# Side-chain swaps in a minibinder against a DUF86 domain-containing protein

The binder covers a mostly helical surface of its target, a DUF86 domain-containing protein, where nonpolar side chains lie among charged ones, many of them acidic. It is a 71-residue minibinder that meets this surface with its first two helices and the loop between them.

Target sequence: MSNNRDLRDYLQDICDAIVDIRNFIKGMDQKAFSGDKKTVNAVIRSLEVIGEATKKIPPETRLMAPEVPWAEMAGMRDKLIHEYFGVDLDIVWETVQHDLTGLESEIKSLL

Starting binder sequence: MSPETKRMMKEAARYLARQRGIYFIFAYAQILDKMRTLSPAEAVLELLRELPTDDEEKRRIMAEAERLANQ

All structures and outcomes here are computed, with no affinity measurements behind them. Each mutant is compared with the working design, the best binder up to that point.

## S39G

Binder S39 lies in a loop after helix 2 and has no lasting contact with the target. The swap to glycine is predicted to be neutral, so the starting sequence remains the working design. G39 also stays clear of the target, which probably explains why the hydroxyl is not missed.

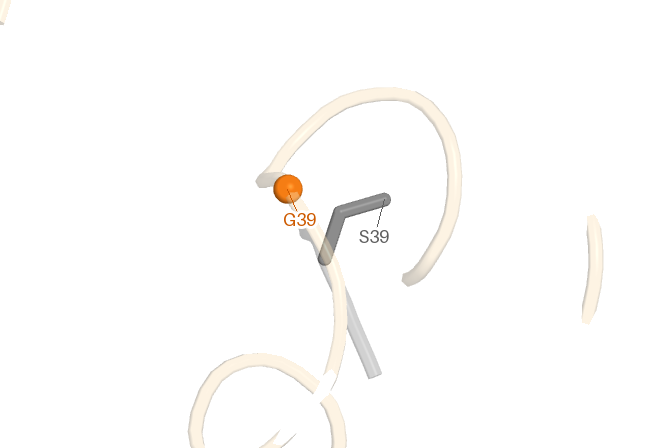
The S39G swap, with the old side chain in gray and the new in orange; target residues, blue in other close-ups, are too distant to be drawn. In every panel, a dashed line is a polar contact in that particular model; only those that persist from model to model count as bonds in the text.

## K6Y

On binder helix 1, K6 forms a salt bridge with target D88. Tyrosine leaves predicted binding about the same and is not kept. Y6 hydrogen-bonds to D88 and rests against target I91, while binder K10 gains contact with target D90. These contacts may roughly repay the loss of the charge pair.

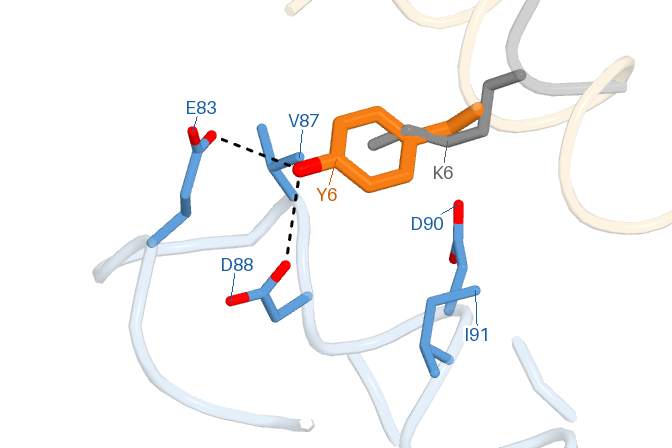
K6Y with target E83, V87, D88, D90 and I91.

## I25A

Binder I25, near the start of helix 2, touches target L80 and T95, and its backbone hydrogen-bonds to target D99. With alanine the modelled interaction is essentially unchanged, and I25 stays.

A25 keeps T95 and the backbone bond but no longer reaches L80. Binder Y23 also loses its packing against target G102 and its hydrogen bond to the backbone of target L103. The full bulk of isoleucine appears dispensable in this design.

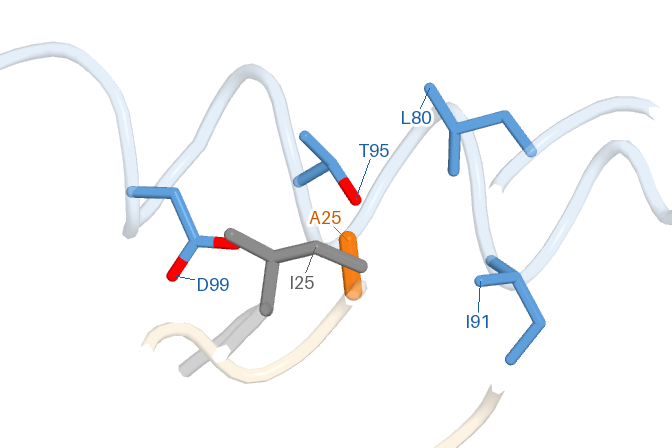
I25A with target L80, I91, T95 and D99.

## I25V

Valine trims one carbon from binder I25, the side chain lying against target L80 and T95. The predicted effect is neutral, and the working design is unchanged. V25 retains both contacts and the backbone bond to target D99, and adds target K79. Binder Y23 loses its packing against target G102 and its hydrogen bond to target E106. A smaller aliphatic group seems to serve about equally well.

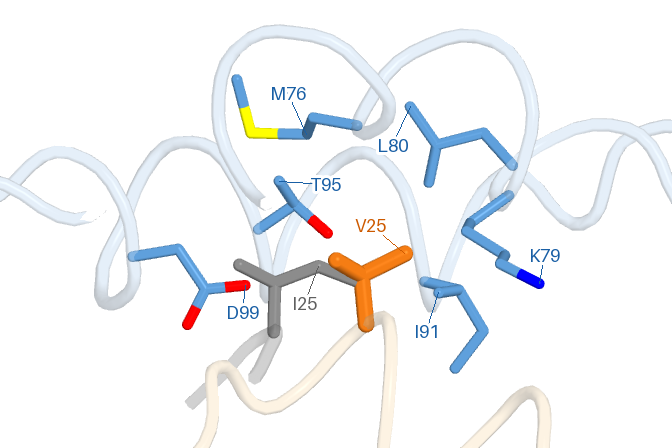
I25V among target M76, K79, L80, I91, T95 and D99.

## R14P

This mutant puts proline in binder helix 1, where R14 makes a salt bridge with target E94. Neither a gain nor a loss is predicted, and R14 is retained.

P14 has no steady partner. Binder K10 and F24 pick up target D90 and T95, respectively, while binder Y23 loses its bond to the backbone of target L103. Removing a salt bridge and placing proline in a helix would often be costly, and the contacts do not clearly explain the tolerance.

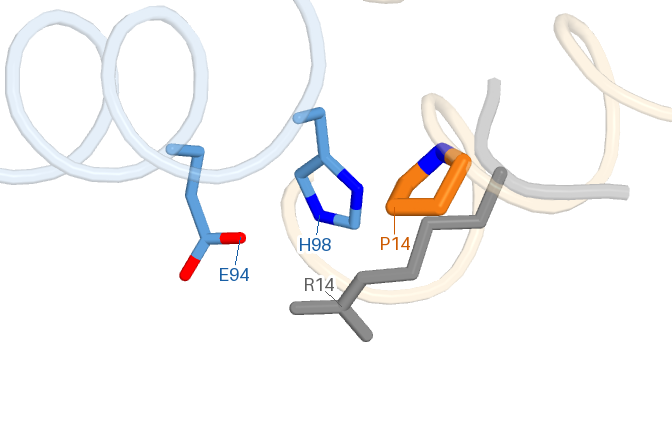
R14P beside target E94 and H98.

## K10E

Binder K10, on helix 1, leans against target I91, and glutamate reverses its charge. The swap is predicted to be deleterious and is dropped. The mutant cannot be placed reliably on the target, so its contacts are unknown. Repulsion from the nearby target acids D90 and E94 is a plausible cause.

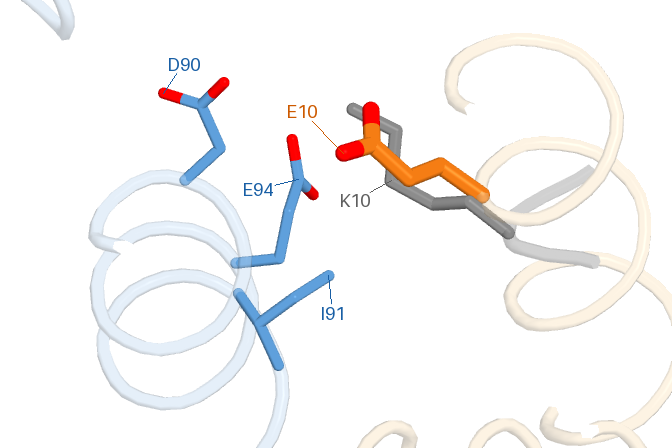
K10E with target D90, I91 and E94.

## D33M

Methionine replaces binder D33, a helix 2 residue with no persistent target contact. The result is a predicted loss, so D33 stays. No dependable bound arrangement emerges, and contacts offer no explanation. The aspartate might matter to the binder's own structure or charge balance.

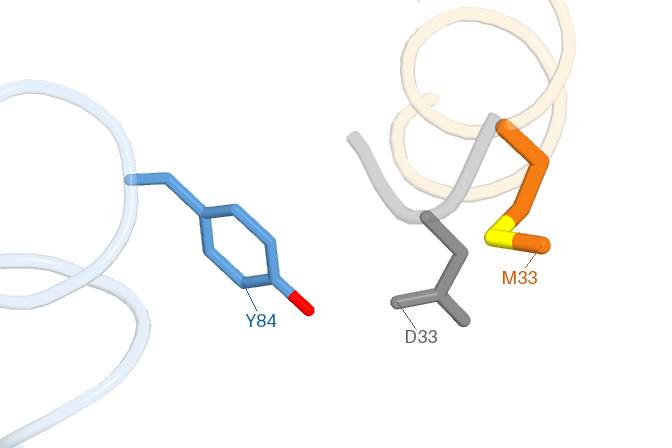
D33M near target Y84.

## I25H

Histidine brings a polar ring to the place where binder I25 meets target L80 and T95. This is predicted to diminish binding, and the swap is set aside. The geometry of the complex becomes uncertain. Since alanine and valine are tolerated, the likely difficulty is the shape or polarity of the ring.

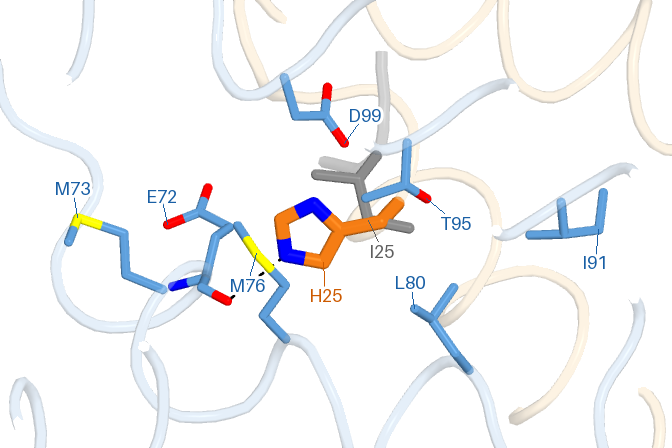
I25H with surrounding target residues, including M76, L80, T95 and D99.

## F26T

Binder F26, on helix 2, lies against target P69 and E72. Swapping it for threonine gives a large predicted gain, and this mutant becomes the working design.

T26 touches only E72. Its binder neighbors gain contacts, F24 with target T95 and I25 with E72, while the salt bridge from binder K6 to target D88 and the hydrogen bond from binder Y23 to target E106 disappear. One reading is that a small polar residue suits the acidic E72 better than a bulky ring does, letting the start of helix 2 settle against the target.

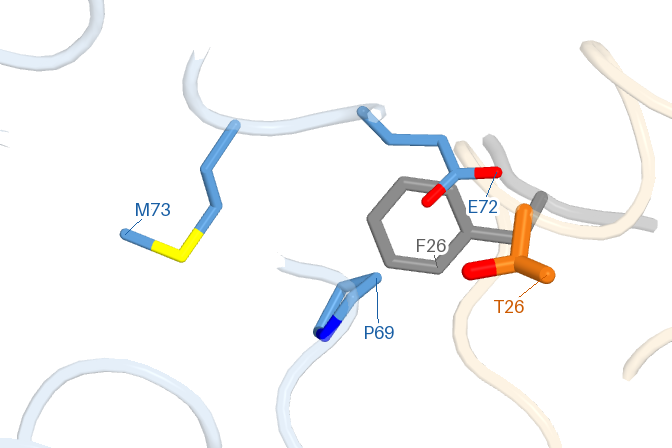
F26T with target P69, E72 and M73.

## I25Y

In the working design, which now carries F26T, binder I25 touches target E72 and L80. The modelled interaction gets weaker with tyrosine, and isoleucine is kept. Y25 holds these contacts and the backbone bond to target D99, and also reaches target M76 and K79. Touching more residues does not help here. Together with histidine, this suggests that a ring fits the site poorly.

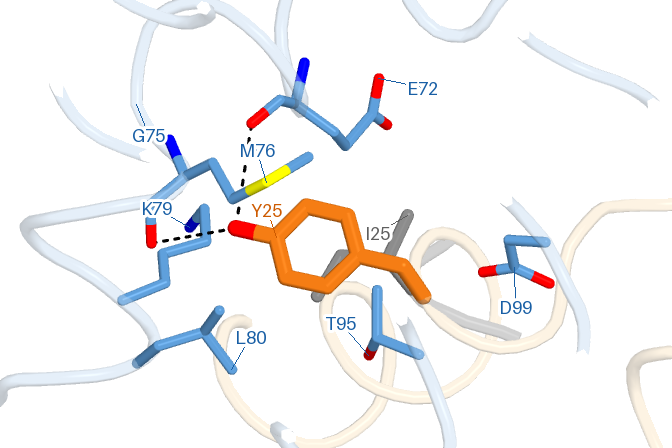
I25Y amid target residues including E72, M76, K79, L80 and D99.

## Y23L

Binder Y23 sits in the loop before helix 2. It contacts target P69, D99, G102 and L103, and hydrogen-bonds to the backbones of the last two. Leucine is predicted to destabilize the complex and is not carried forward.

The binder shifts on the target. L23 touches P69, D99 and target E72, with a backbone hydrogen bond to E72. Binder K6 regains target D88, binder T26 bonds to E72, binder I25 trades E72 for target K79, and binder F24 loses target T95. The new contacts apparently fail to make up for the aromatic side chain.

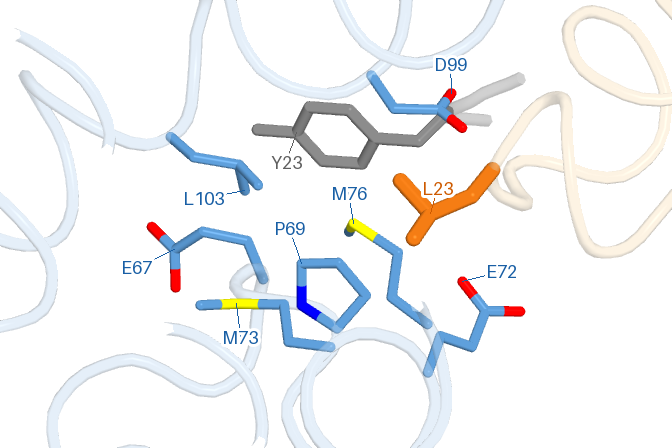
Y23L with target residues including P69, E72, M73, M76, D99 and L103.

## Y28E

On binder helix 2, the ring of Y28 covers target I91. Glutamate is predicted to diminish binding sharply, so Y28 stays.

E28 still touches I91 and forms a salt bridge with target K79. However, binder F24, I25 and A29 lose target T95, L80 and K79, respectively, although I25 gains target P69. A charge pair is probably poor compensation for removing aromatic cover from a nonpolar residue and disturbing the packing nearby.

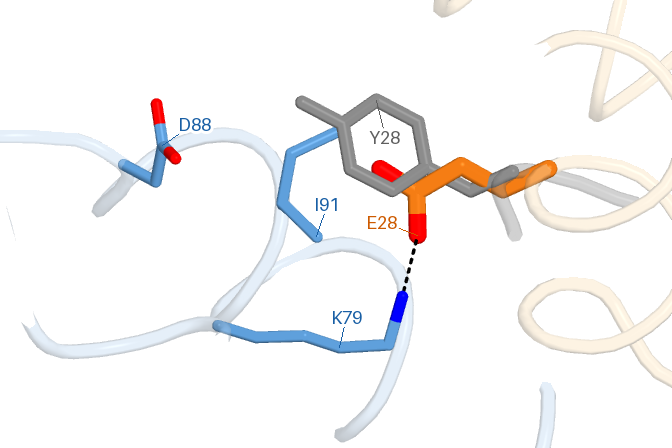
Y28E with target K79, D88 and I91.

## Y23N

Asparagine puts a short amide in place of binder Y23, which spans target P69, D99, G102 and L103. A large predicted loss follows, and the working design keeps tyrosine. The model settles on no trustworthy binding mode. Asparagine is presumably too short and polar to stand in for the ring.

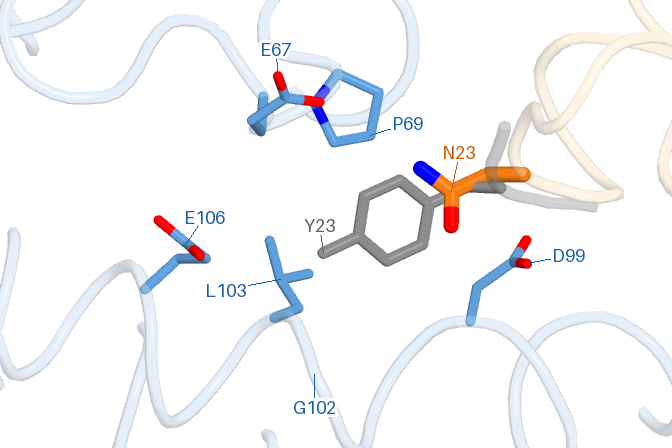
Y23N with target E67, P69, D99, G102, L103 and E106.

## F24I

Binder F24 opens helix 2, nestling against target I91, E94 and T95 while its backbone bonds to target D99. Isoleucine is predicted to be strongly deleterious and is not adopted. I24 keeps the backbone bond and touches E94 and D99, but lacks the I91 and T95 contacts. The branched side chain seems unable to match the reach and flat face of phenylalanine.

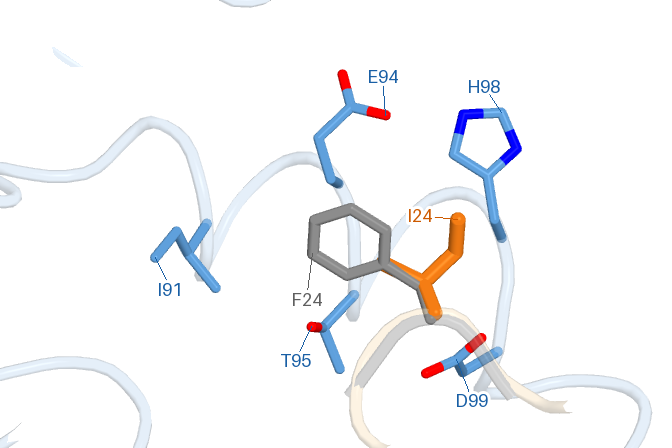
F24I against target I91, E94, T95, H98 and D99.

## K10I

In the working design, binder K10 lies along target I91 and E94. Isoleucine is predicted to boost binding, and the working design becomes K10I+F26T.

I10 keeps both contacts and adds target D90. One helical turn away, binder K6 now rests against D90 and forms salt bridges with it and with target D88. Position 10 probably contributes nonpolar packing more than positive charge, which would fit both this result and the predicted loss with glutamate.

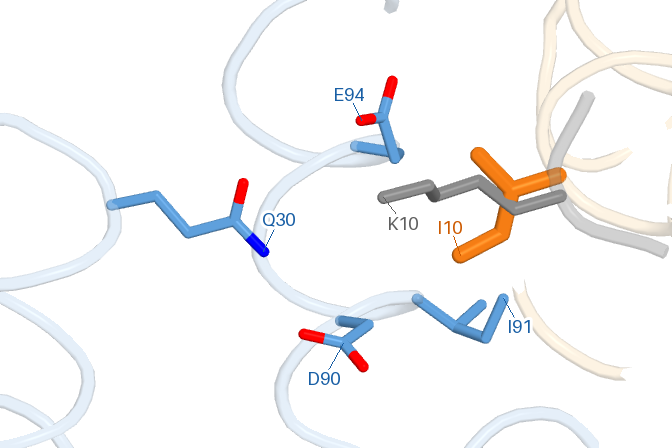
K10I with target Q30, D90, I91 and E94.

## Y23G

Glycine removes the side chain with which binder Y23 meets target P69, D99, G102 and L103. The modelled interaction gets weaker, and the swap is discarded.

G23 only grazes target E72 and D99. Binder I25 gains target K79 and binder T26 bonds to E72, but binder I10 loses target D90 and binder A29 loses E72. The likely cost is the surface left uncovered by the ring, perhaps along with a more flexible loop.

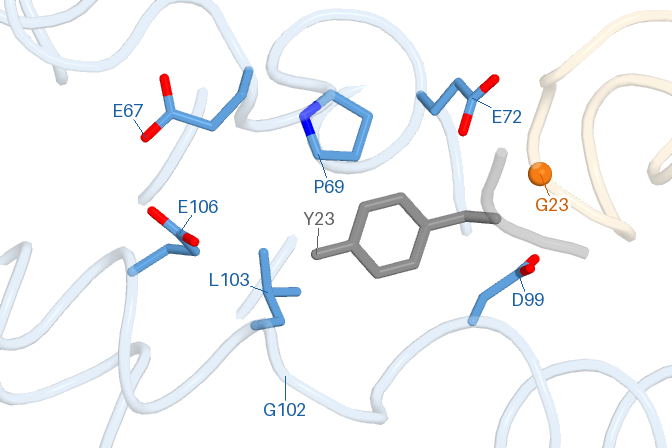
Y23G with target residues including P69, E72, D99, G102 and L103.

## Y23F

Phenylalanine keeps the ring of binder Y23 but lacks its hydroxyl, in a position where tyrosine hydrogen-bonds to the backbones of target G102 and L103. The swap is predicted to stabilize the complex and joins the working design, now K10I+Y23F+F26T.

F23 keeps target P69 and D99, leaves G102 and L103, and meets target E72, M73 and M76, with a backbone bond to E72. Binder I25 gains target M76, K79 and T95. Meanwhile binder I25 and A29 lose E72, and binder I10 loses target D90. With no hydroxyl to satisfy, the ring can plausibly lodge against the methionines, which leucine does not steadily contact.

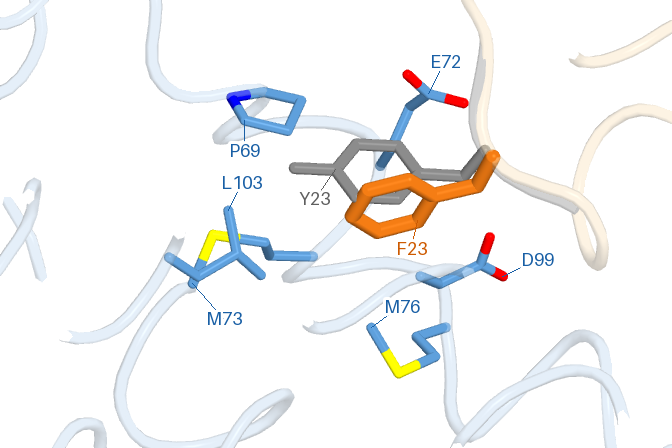
Y23F, with the old binder laid onto the new pose, beside target P69, E72, M73, M76, D99 and L103.

## F24V

Binder F24 now contacts target I91 and E94 and retains its backbone bond to target D99. With valine the modelled interaction gets much weaker, so F24 stays.

V24 engages only D99, through packing and the backbone bond. Binder K6, I10 and I25 lose packing against target D90, I91 and M76, respectively, while binder T26 gains target K79 and binder Y28 bonds to target D88. As with isoleucine, a short branched group appears to leave the site underfilled.

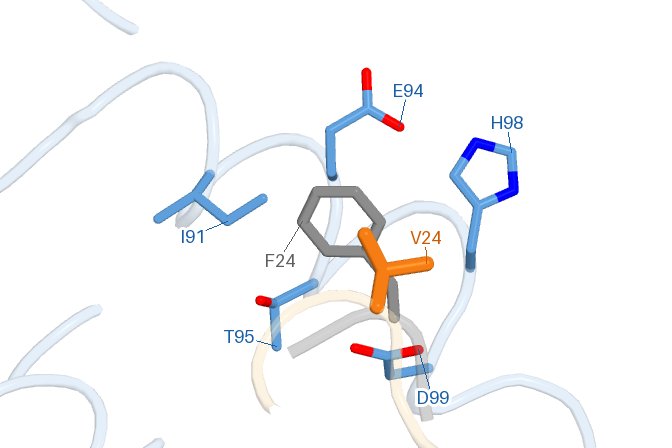
F24V with target I91, E94, T95, H98 and D99.

## F24Y

Tyrosine adds a hydroxyl to the binder F24 ring that sits against target I91 and E94. The predicted loss is large, and the working design is unchanged. Y24 touches E94 and target T95 and keeps the backbone bond to target D99, while binder K6 adds packing against target D88. The I91 contact is missing, as with isoleucine and valine. The hydroxyl may be hard to accommodate, pushing the ring away from that nonpolar partner.

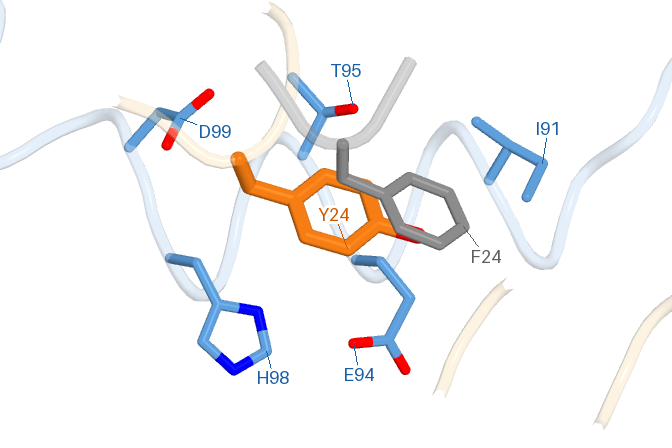
F24Y beside target I91, E94, T95, H98 and D99.

## K10I+Y23F+F26T

The best design of the series carries these three swaps. Its predicted binding is far better than that of the starting sequence, and its interface is modelled with confidence.

Final binder sequence: MSPETKRMMIEAARYLARQRGIFFITAYAQILDKMRTLSPAEAVLELLRELPTDDEEKRRIMAEAERLANQ

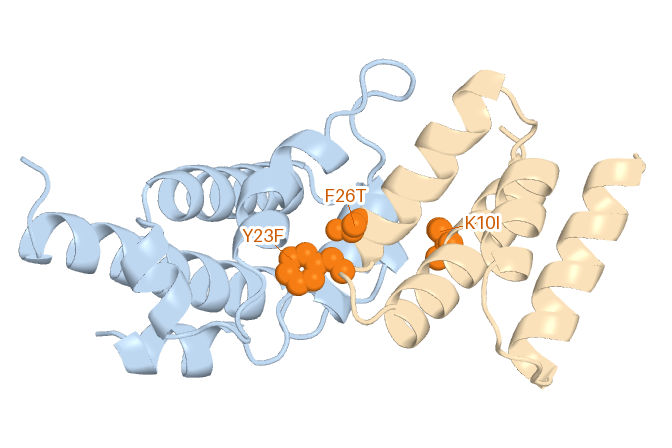
The whole final complex, with the target in pale blue, the binder in pale orange and the side chains changed by K10I+Y23F+F26T as orange spheres.

## What this target wants from a binder

The predictions favor an interface built around phenylalanines at binder positions 23 and 24. F23 lies against target P69, M73 and M76, where it is preferred to tyrosine, and tyrosine in turn is preferred to leucine, glycine or asparagine. F24 meets target I91 and E94, and every replacement tried brings a large predicted loss. The backbones of binder residues 24 and 25 hydrogen-bond to target D99. Beside the rings, the models favor a small or medium aliphatic residue at 25, and threonine over phenylalanine at 26, next to target E72.

Around target I91 the predictions favor nonpolar cover, supplied by binder I10, F24 and Y28. Binder K6 and R14 pair with target acids, although each can be replaced in the starting design with little predicted effect. Binder L32 and M35 extend the interface to target F85, but their preferences are untested.

The predictions argue against glutamate at binder positions 10 and 28, rings at 25, nonaromatic residues at 23, and branched aliphatic side chains or a ring hydroxyl at 24. They also disfavor methionine at 33, for reasons the contacts do not reveal.